The target is a PqqD family protein from Pseudoalteromonas phenolica.

Target sequence: MSDNNITLNSTVSRKDDVLDCNVDNETVLMSMDTGSYISTNKQAAIIWELIEQPKNITDIVKALTLSFNVDTEQCQSDVLSFIANMQKENLVTIQN

Starting nanobody, numbered sequentially along the chain: EVQLVESGGGLVQAGGSLRLSCVASGINVSTALLAWYRQPPGNERDWVATIGRRLILYADSVKGRFTVSRDNAKNTLYLQMNSLEPEDTATYYCWDLRRDIWGQGTLVTVSS

Computed backbone of the complex, before any changes:
Amino acid sequence: MSDNNITLNSTVSRKDDVLDCNVDNETVLMSMDTGSYISTNKQAAIIWELIEQPKNITDIVKALTLSFNVDTEQCQSDVLSFIANMQKENLVTIQN
Amino acid sequence: EVQLVESGGGLVQAGGSLRLSCVASGINVSTALLAWYRQPPGNERDWVATIGRRLILYADSVKGRFTVSRDNAKNTLYLQMNSLEPEDTATYYCWDLRRDIWGQGTLVTVSS
């Protein structure tokens, strides 16, 4: 739904009141507002760390492309999908 | 202003251990998102490990053998490498993911 408003020029911020913890080398994020949560893979866990301060999606893509030596187009698609899911679960805000 | 300087590389026999250091200036390692990478001779850089404030990740090829840590008083990131194999031969770099700043690297050679 809201991923139509997310572009490479968008800035991503963590919402307040999100709880995070590591379980078995995975990061779990939970919205205290809604009680919903997600378990993250390695890429999403790095995204969560990168947005401890607001971060432009282009910069997120650059960091992940370098981190995992993956094709830039595939990385862009994956990052946009992760961010859209985090927004859906009320974990981040997007600023255009 | 941000600088990362690796050291501790050298020649080591297979099965041996080595600890690499990455001294940081212009950032605090306690809160930074930092990574170790390696570049084997003639190959592309491979990710080794990432450490953030609440995050520690390892590549499958090094998990259980390598340990990343930091000493906040010395503003230094460490990579403890145990059970070294010839395939671990590479130049090792530390990297600040947020700022896209790399060190100059330190060469590790593992002989059989």
């Amino acid at each position: 739904m809201s991923d139509n408003n997310i572009t490479l020029n968008s800035t991503v911020s963590r919402k307040d009141d999100v709880l995070d913890c590591n379980v078995d080398n995975e990061t779990v994020l939970m919205s205290m507002d809604t009680g919903s949560y997600i378990s993250t893979n390695k890429q999403a866990a790095i995204i969560w760390e990168l947005i401890e301060q607001p971060k432009n999606i282009t910069d997120i893509v650059k960091a992940l492309t370098l981190s995992f030596n993956v094709d830039t187009e595939q990385c862009q698609s994956d990052v946009l999908s992760f961010i859209a899911n985090m927004q859906k679960e009320n974990l981040v805000t997007i600023q255009n | 202003e941000v600088q990362l300087v690796e050291s501790g590389g050298g020649l080591v026999q297979a099965g041996g251990s080595l600890r690499l250091s990455c001294v940081a200036s212009g950032i605090n390692v306690s809160t930074a998102l930092l990574a170790w990478y390696r570049q084997p001779p003639g190959n592309e850089r491979d990710w080794v490990a990432t450490i953030g404030r609440r995050l520690i990740l390892y590549a499958d090829s090094v998990k259980g053998r390598f340990t990343v840590s930091r000493d906040n008083a010395k503003n230094t990131l460490y990579l403890q490498m145990n059970s070294l194999e010839p395939e671990d031969t590479a130049t090792y770099y530390c990297w600040d993911l947020r700022r896209d700043i790399w060190g100059q690297g330190t060469l590790v050679t593992v002989s059989s």

All structures and binding outcomes here are computational predictions, and none has been measured.

What L55→W/Y58→E does is reduce predicted binding. In the starting binder's CDR2, L55 rests against target A45, I46 and E49, while the backbone of Y58 hydrogen-bonds to target K42. The mutant cannot be placed reliably, so its contacts are unknown. Tryptophan may be too bulky for the helical surface that leucine covers.

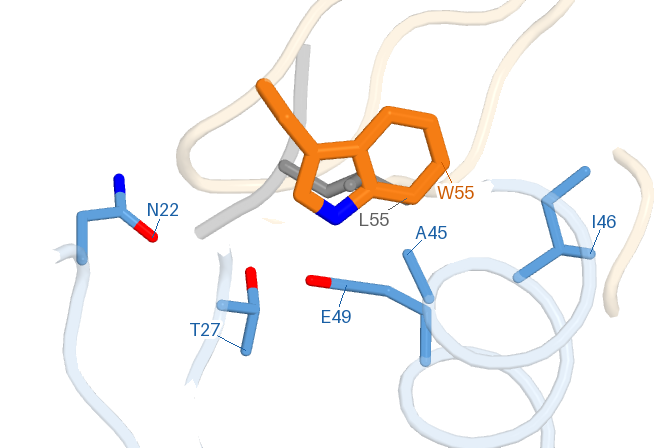
L55→W near target A45, I46 and E49, with the old side chain gray, the new one orange and target residues blue. These views use one predicted model apiece and draw its polar contacts as dashes; the text follows the consensus of the predictions, so the two can differ.

After L33→M/G52→D, the predicted affinity is lower. Binder L33, in CDR1, lies against target E49 and L50, and G52, in CDR2, only grazes E49. The new pose is uncertain, but an aspartate beside that glutamate could be repelled.

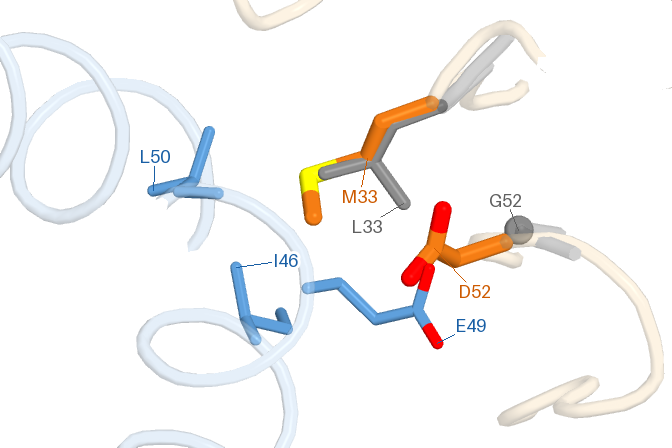
L33→M/G52→D, overlaid on the earlier pose, with target I46, E49 and L50.

The G52→W/L55→M change decreases the binder's predicted affinity. Both positions face target E49, and no dependable pose emerges. Replacing glycine with the largest side chain plausibly crowds this spot, although methionine may contribute.

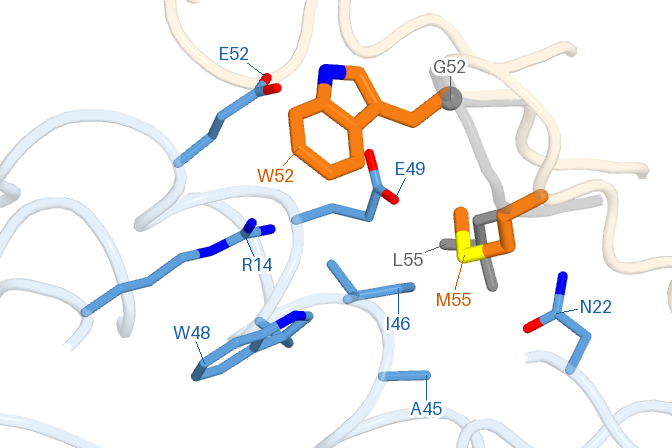
G52→W/L55→M, overlaid on the earlier pose, with target A45, I46, W48 and E49.

The effect of L33→V/R98→A is to weaken predicted binding. Binder R98, in CDR3, forms a salt bridge with target E52 and a hydrogen bond to the backbone of E49. Alanine's side chain can make neither, and valine shortens the reach toward target L50. With the pose unresolved, the two effects cannot be separated.

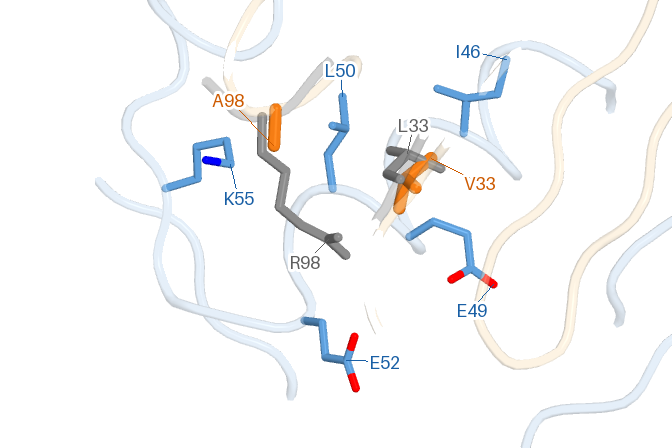
L33→V/R98→A with target E49, L50 and E52.

With R53→S/R98→A, the expected affinity is lower. Binder R53, in CDR2, also pairs with target E52, so this mutant removes both of that glutamate's partners. No reliable pose results, but the outcome suggests that this acidic patch favors a positive charge nearby.

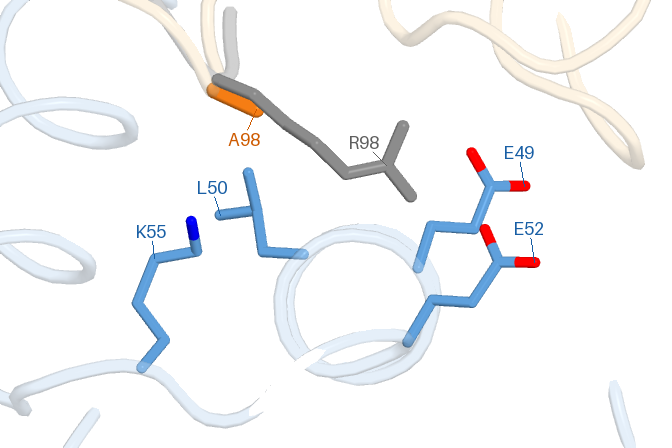
R98→A with target E49, L50 and E52.

Within the binder, R54→A/L55→R decreases predicted affinity. The first mutation removes a CDR2 salt bridge to target D20, and the second puts a charge where leucine covers target A45 and I46. Either could be costly, and the mutant's placement is uncertain.

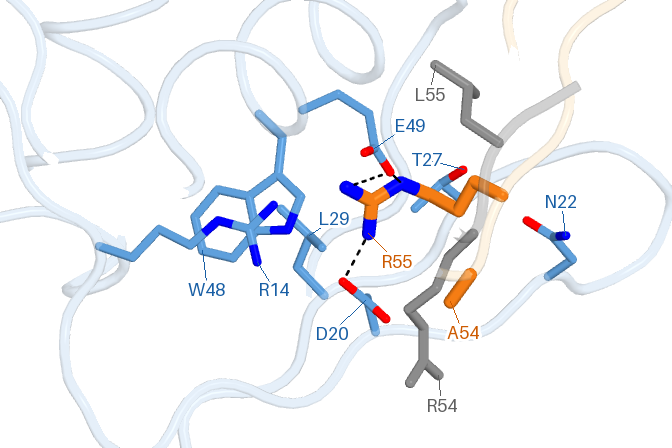
R54→A/L55→R with target D20, N22, T27 and E49.

What G52→R/L55→M does is reduce modelled binding. Arginine could in principle pair with target E49, but no convincing pose appears. As with G52→W, lack of room is a possible cause, though both mutants also carry L55→M.

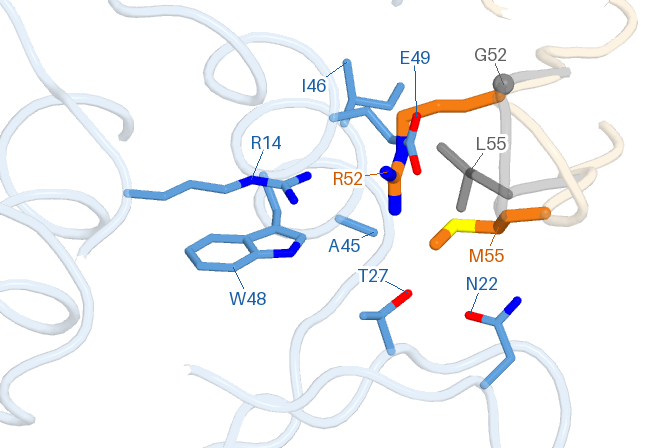
G52→R/L55→M, overlaid on the earlier pose, with target A45, I46, W48 and E49.

After R54→L/L97→V, the predicted affinity is higher, and this mutant becomes the best design so far. Binder L54 gives up the salt bridge and instead lies against target D20 and C21, keeping its backbone hydrogen bond to N22 and adding one to E49. Binder R53 switches from target E52 to D20, which may make the charge at 54 dispensable. In CDR3, V97 touches the target only lightly, as leucine did. The gain comes even though binder D60 loses its salt bridge to target K42 and binder K63 approaches that like charge.

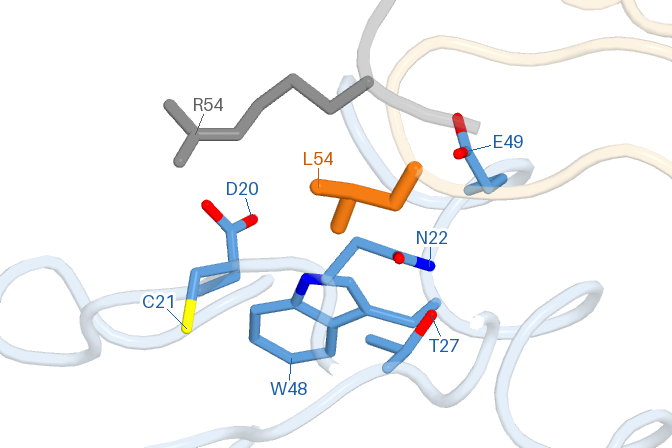
R54→L with target D20, C21, N22 and E49.

The R53→Q/I56→V change lowers predicted affinity relative to this new design. Glutamine cannot keep the salt bridge to target D20, while binder I56, also in CDR2, has no steady contact to lose. The pose is unresolved, so the cause remains open.

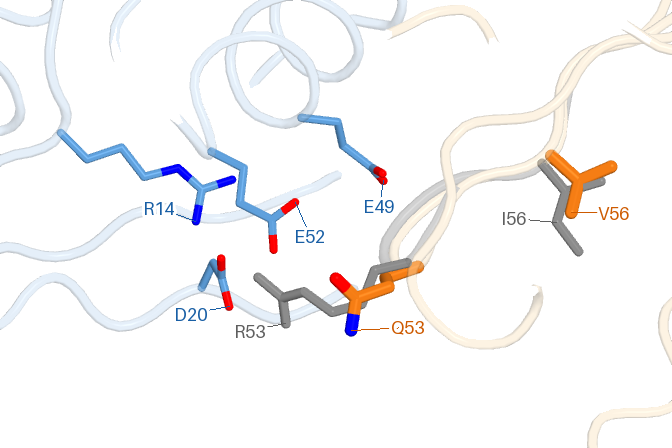
R53→Q/I56→V with target R14, D20 and E49.

The effect of R53→K/L54→F is weaker predicted binding. Lysine preserves the charge, so charge at 53 is not sufficient in this combination. A rigid ring may fit poorly where leucine meets target D20 and C21, but there is no trustworthy pose to confirm it.

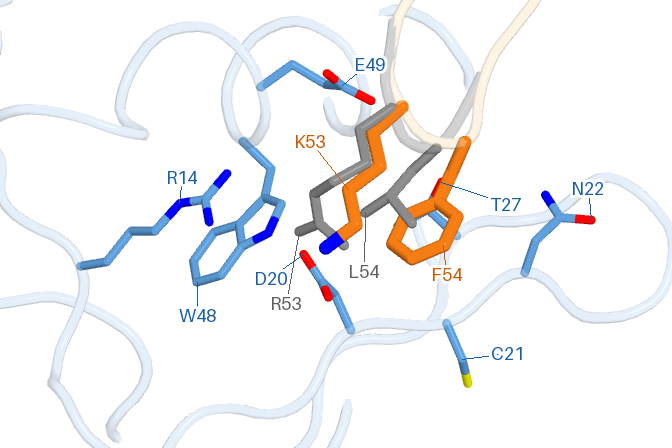
R53→K/L54→F with target R14, D20, C21 and N22.

After L54→M/L57→W, the predicted affinity is far lower. Binder L57, in CDR2, sits against target K42 and I46. Both replacements are hydrophobic, yet the mutant finds no reliable placement, which suggests that shape matters at one or both sites.

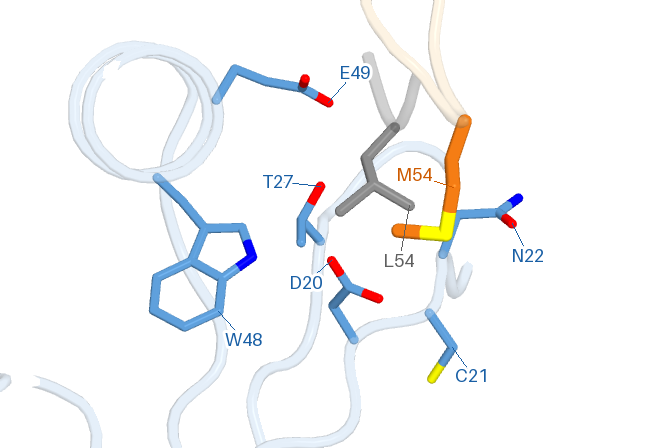
L54→M with target D20, C21, N22 and E49.

Within the binder, L33→Q/G52→Q sharply decreases predicted affinity. It puts a polar amide beside target L50 and a long side chain where glycine skirts target E49. The pose is again uncertain, and either poor nonpolar contact or crowding could be responsible.

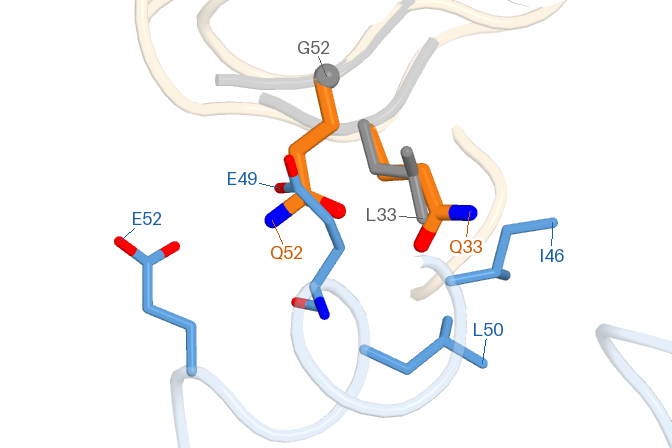
L33→Q/G52→Q, overlaid on the earlier pose, with target I46, E49 and L50.

What R53→S/V97→L does is leave predicted binding about as it was, and the mutant is not kept. Serine loses the salt bridge to target D20 but retains the backbone hydrogen bond to E49 and adds another bond to that residue. It also removes a positive charge from beside target R14, which may offset the loss. The restored L97 makes only glancing contact. Arginine at 53 thus appears replaceable here.

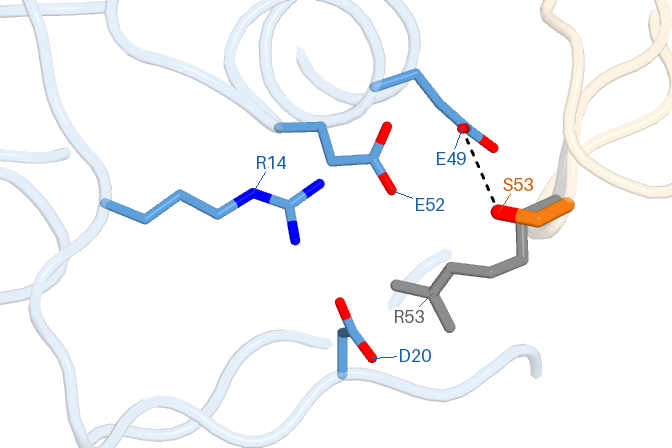
R53→S with target R14, D20, E49 and E52.

With L55→V/L57→M, the predicted affinity is higher, making this the best design so far. Binder V55 contacts target K42 and I46 and forms a backbone hydrogen bond to E49, while M57 reaches from K42 to F68. Framework W47 gains contact with target S67 and a hydrogen bond to its backbone, and binder L33 now meets target I46, although binder D100 loses its salt bridge to target K62. A compact valine beside a flexible methionine may let CDR2 settle more closely, but neither is tested alone.

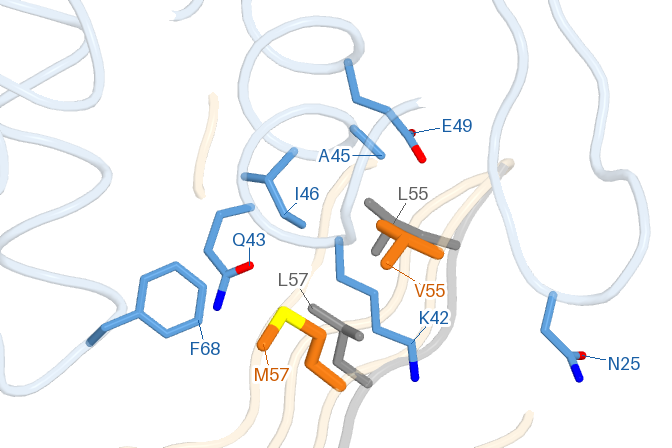
L55→V/L57→M with target K42, I46, E49 and F68.

The G52→A/L54→I change greatly decreases predicted affinity. Binder L54 now touches target D20, C21, T27 and E49, and isoleucine, which branches closer to the backbone, may disturb that fit. Alternatively, even a methyl group may be too much at 52. The mutant yields no reliable pose to distinguish these explanations.

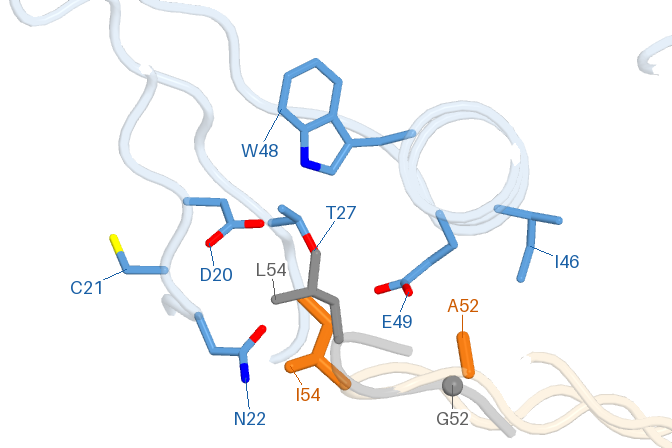
G52→A/L54→I with target D20, N22, T27 and E49.

The effect of L33→V/W95→V is to boost predicted binding, and this mutant is carried forward. Binder V33 keeps only the contact with target E49, and V95, in CDR3, loses tryptophan's contacts with L66 and S67. Binder Y37 also lets go of S67, and R98 loses a salt bridge to E49. In exchange, binder T50 meets target S67 and hydrogen-bonds to its backbone, and V55 reaches A45. Removing bulk may allow better seating, though the contacts do not fully explain the gain. Since L33→V is tolerated here, R98→A becomes the likelier cause of their earlier joint loss.

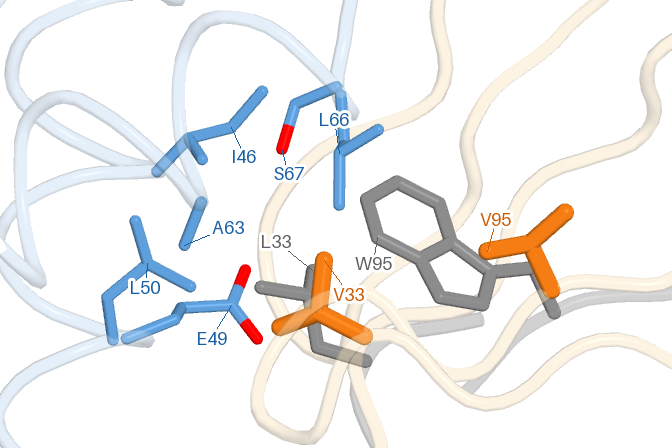
L33→V/W95→V with target E49, L50, L66 and S67.

After L54→W/V97→T, the predicted affinity is far lower. Tryptophan touches more of the target but loses the backbone hydrogen bond to N22, and neighboring binder V55 loses contact with target A45 and I46. Threonine adds a hydrogen bond to target S67 while giving up valine's contact with A63. The large ring may push CDR2 out of position, and a hydroxyl at 97 may suit its surroundings less well than a methyl.

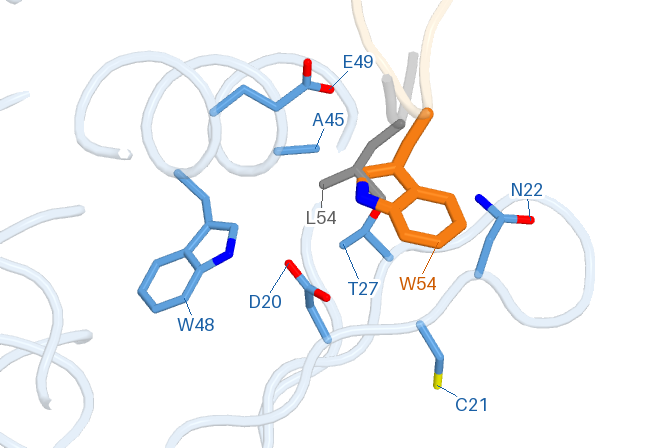
L54→W with target D20, C21, N22, T27 and E49.

Within the binder, L54→A/D100→E decreases predicted affinity. In CDR3, E100 touches target L66 just as aspartate did. Alanine, however, loses leucine's contacts with target D20, T27 and E49 and the backbone bond to N22, while binder R53 swings from D20 back to E52. These changes suggest that too small a side chain at 54 also loosens CDR2.

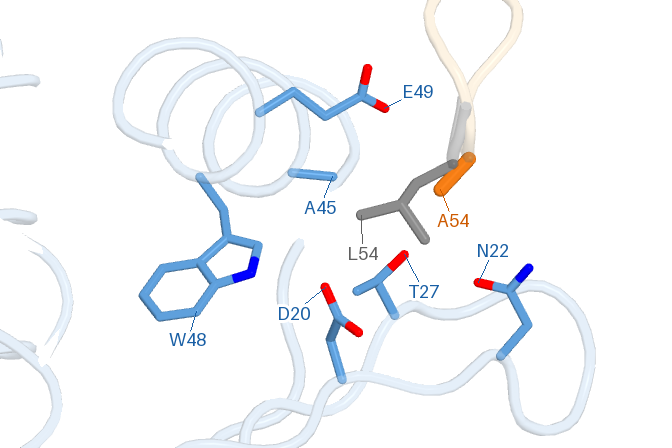
L54→A with target D20, N22, T27 and E49.

The best design overall carries L33→V/R54→L/L55→V/L57→M/W95→V/L97→V. Its interface is modelled with confidence, and its predicted binding is far better than that of the starting nanobody.

Final sequence: EVQLVESGGGLVQAGGSLRLSCVASGINVSTAVLAWYRQPPGNERDWVATIGRLVIMYADSVKGRFTVSRDNAKNTLYLQMNSLEPEDTATYYCVDVRRDIWGQGTLVTVSS

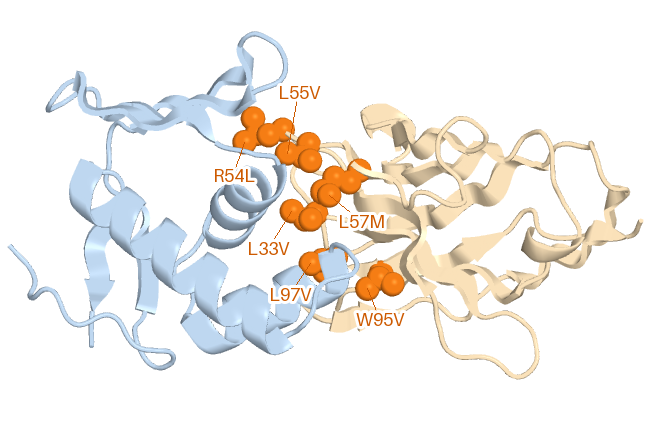
The final complex, with the target pale blue, the binder pale orange and side chains that differ from the start as orange spheres.

The predictions favor a binder whose CDR2 fits closely along target D20, N22 and the helix from K42 to E49, held by backbone hydrogen bonds from binder positions 53, 54 and 56. They favor leucine at 54, compact valine at 55 against target A45 and I46, and methionine at 57 against K42 and F68. Arginine at 53 pairs with target D20, although serine can be tolerated.

Around target L66 and S67, binder Y37, W47 and T50 supply hydrogen bonds to the backbone, and nonpolar V97 covers A63, L66 and S67. Small valines suit binder positions 33 and 95, and arginine at 98 is worth keeping for target E52 and the backbone of E49.

The predictions argue against replacing binder G52, removing R98, exchanging L54 for a larger, smaller or differently shaped side chain, and placing tryptophan at 55 or 57 or a charge at 55. Because every mutant changes two positions, these preferences are inferences from combinations, but together they favor close fit over added bulk.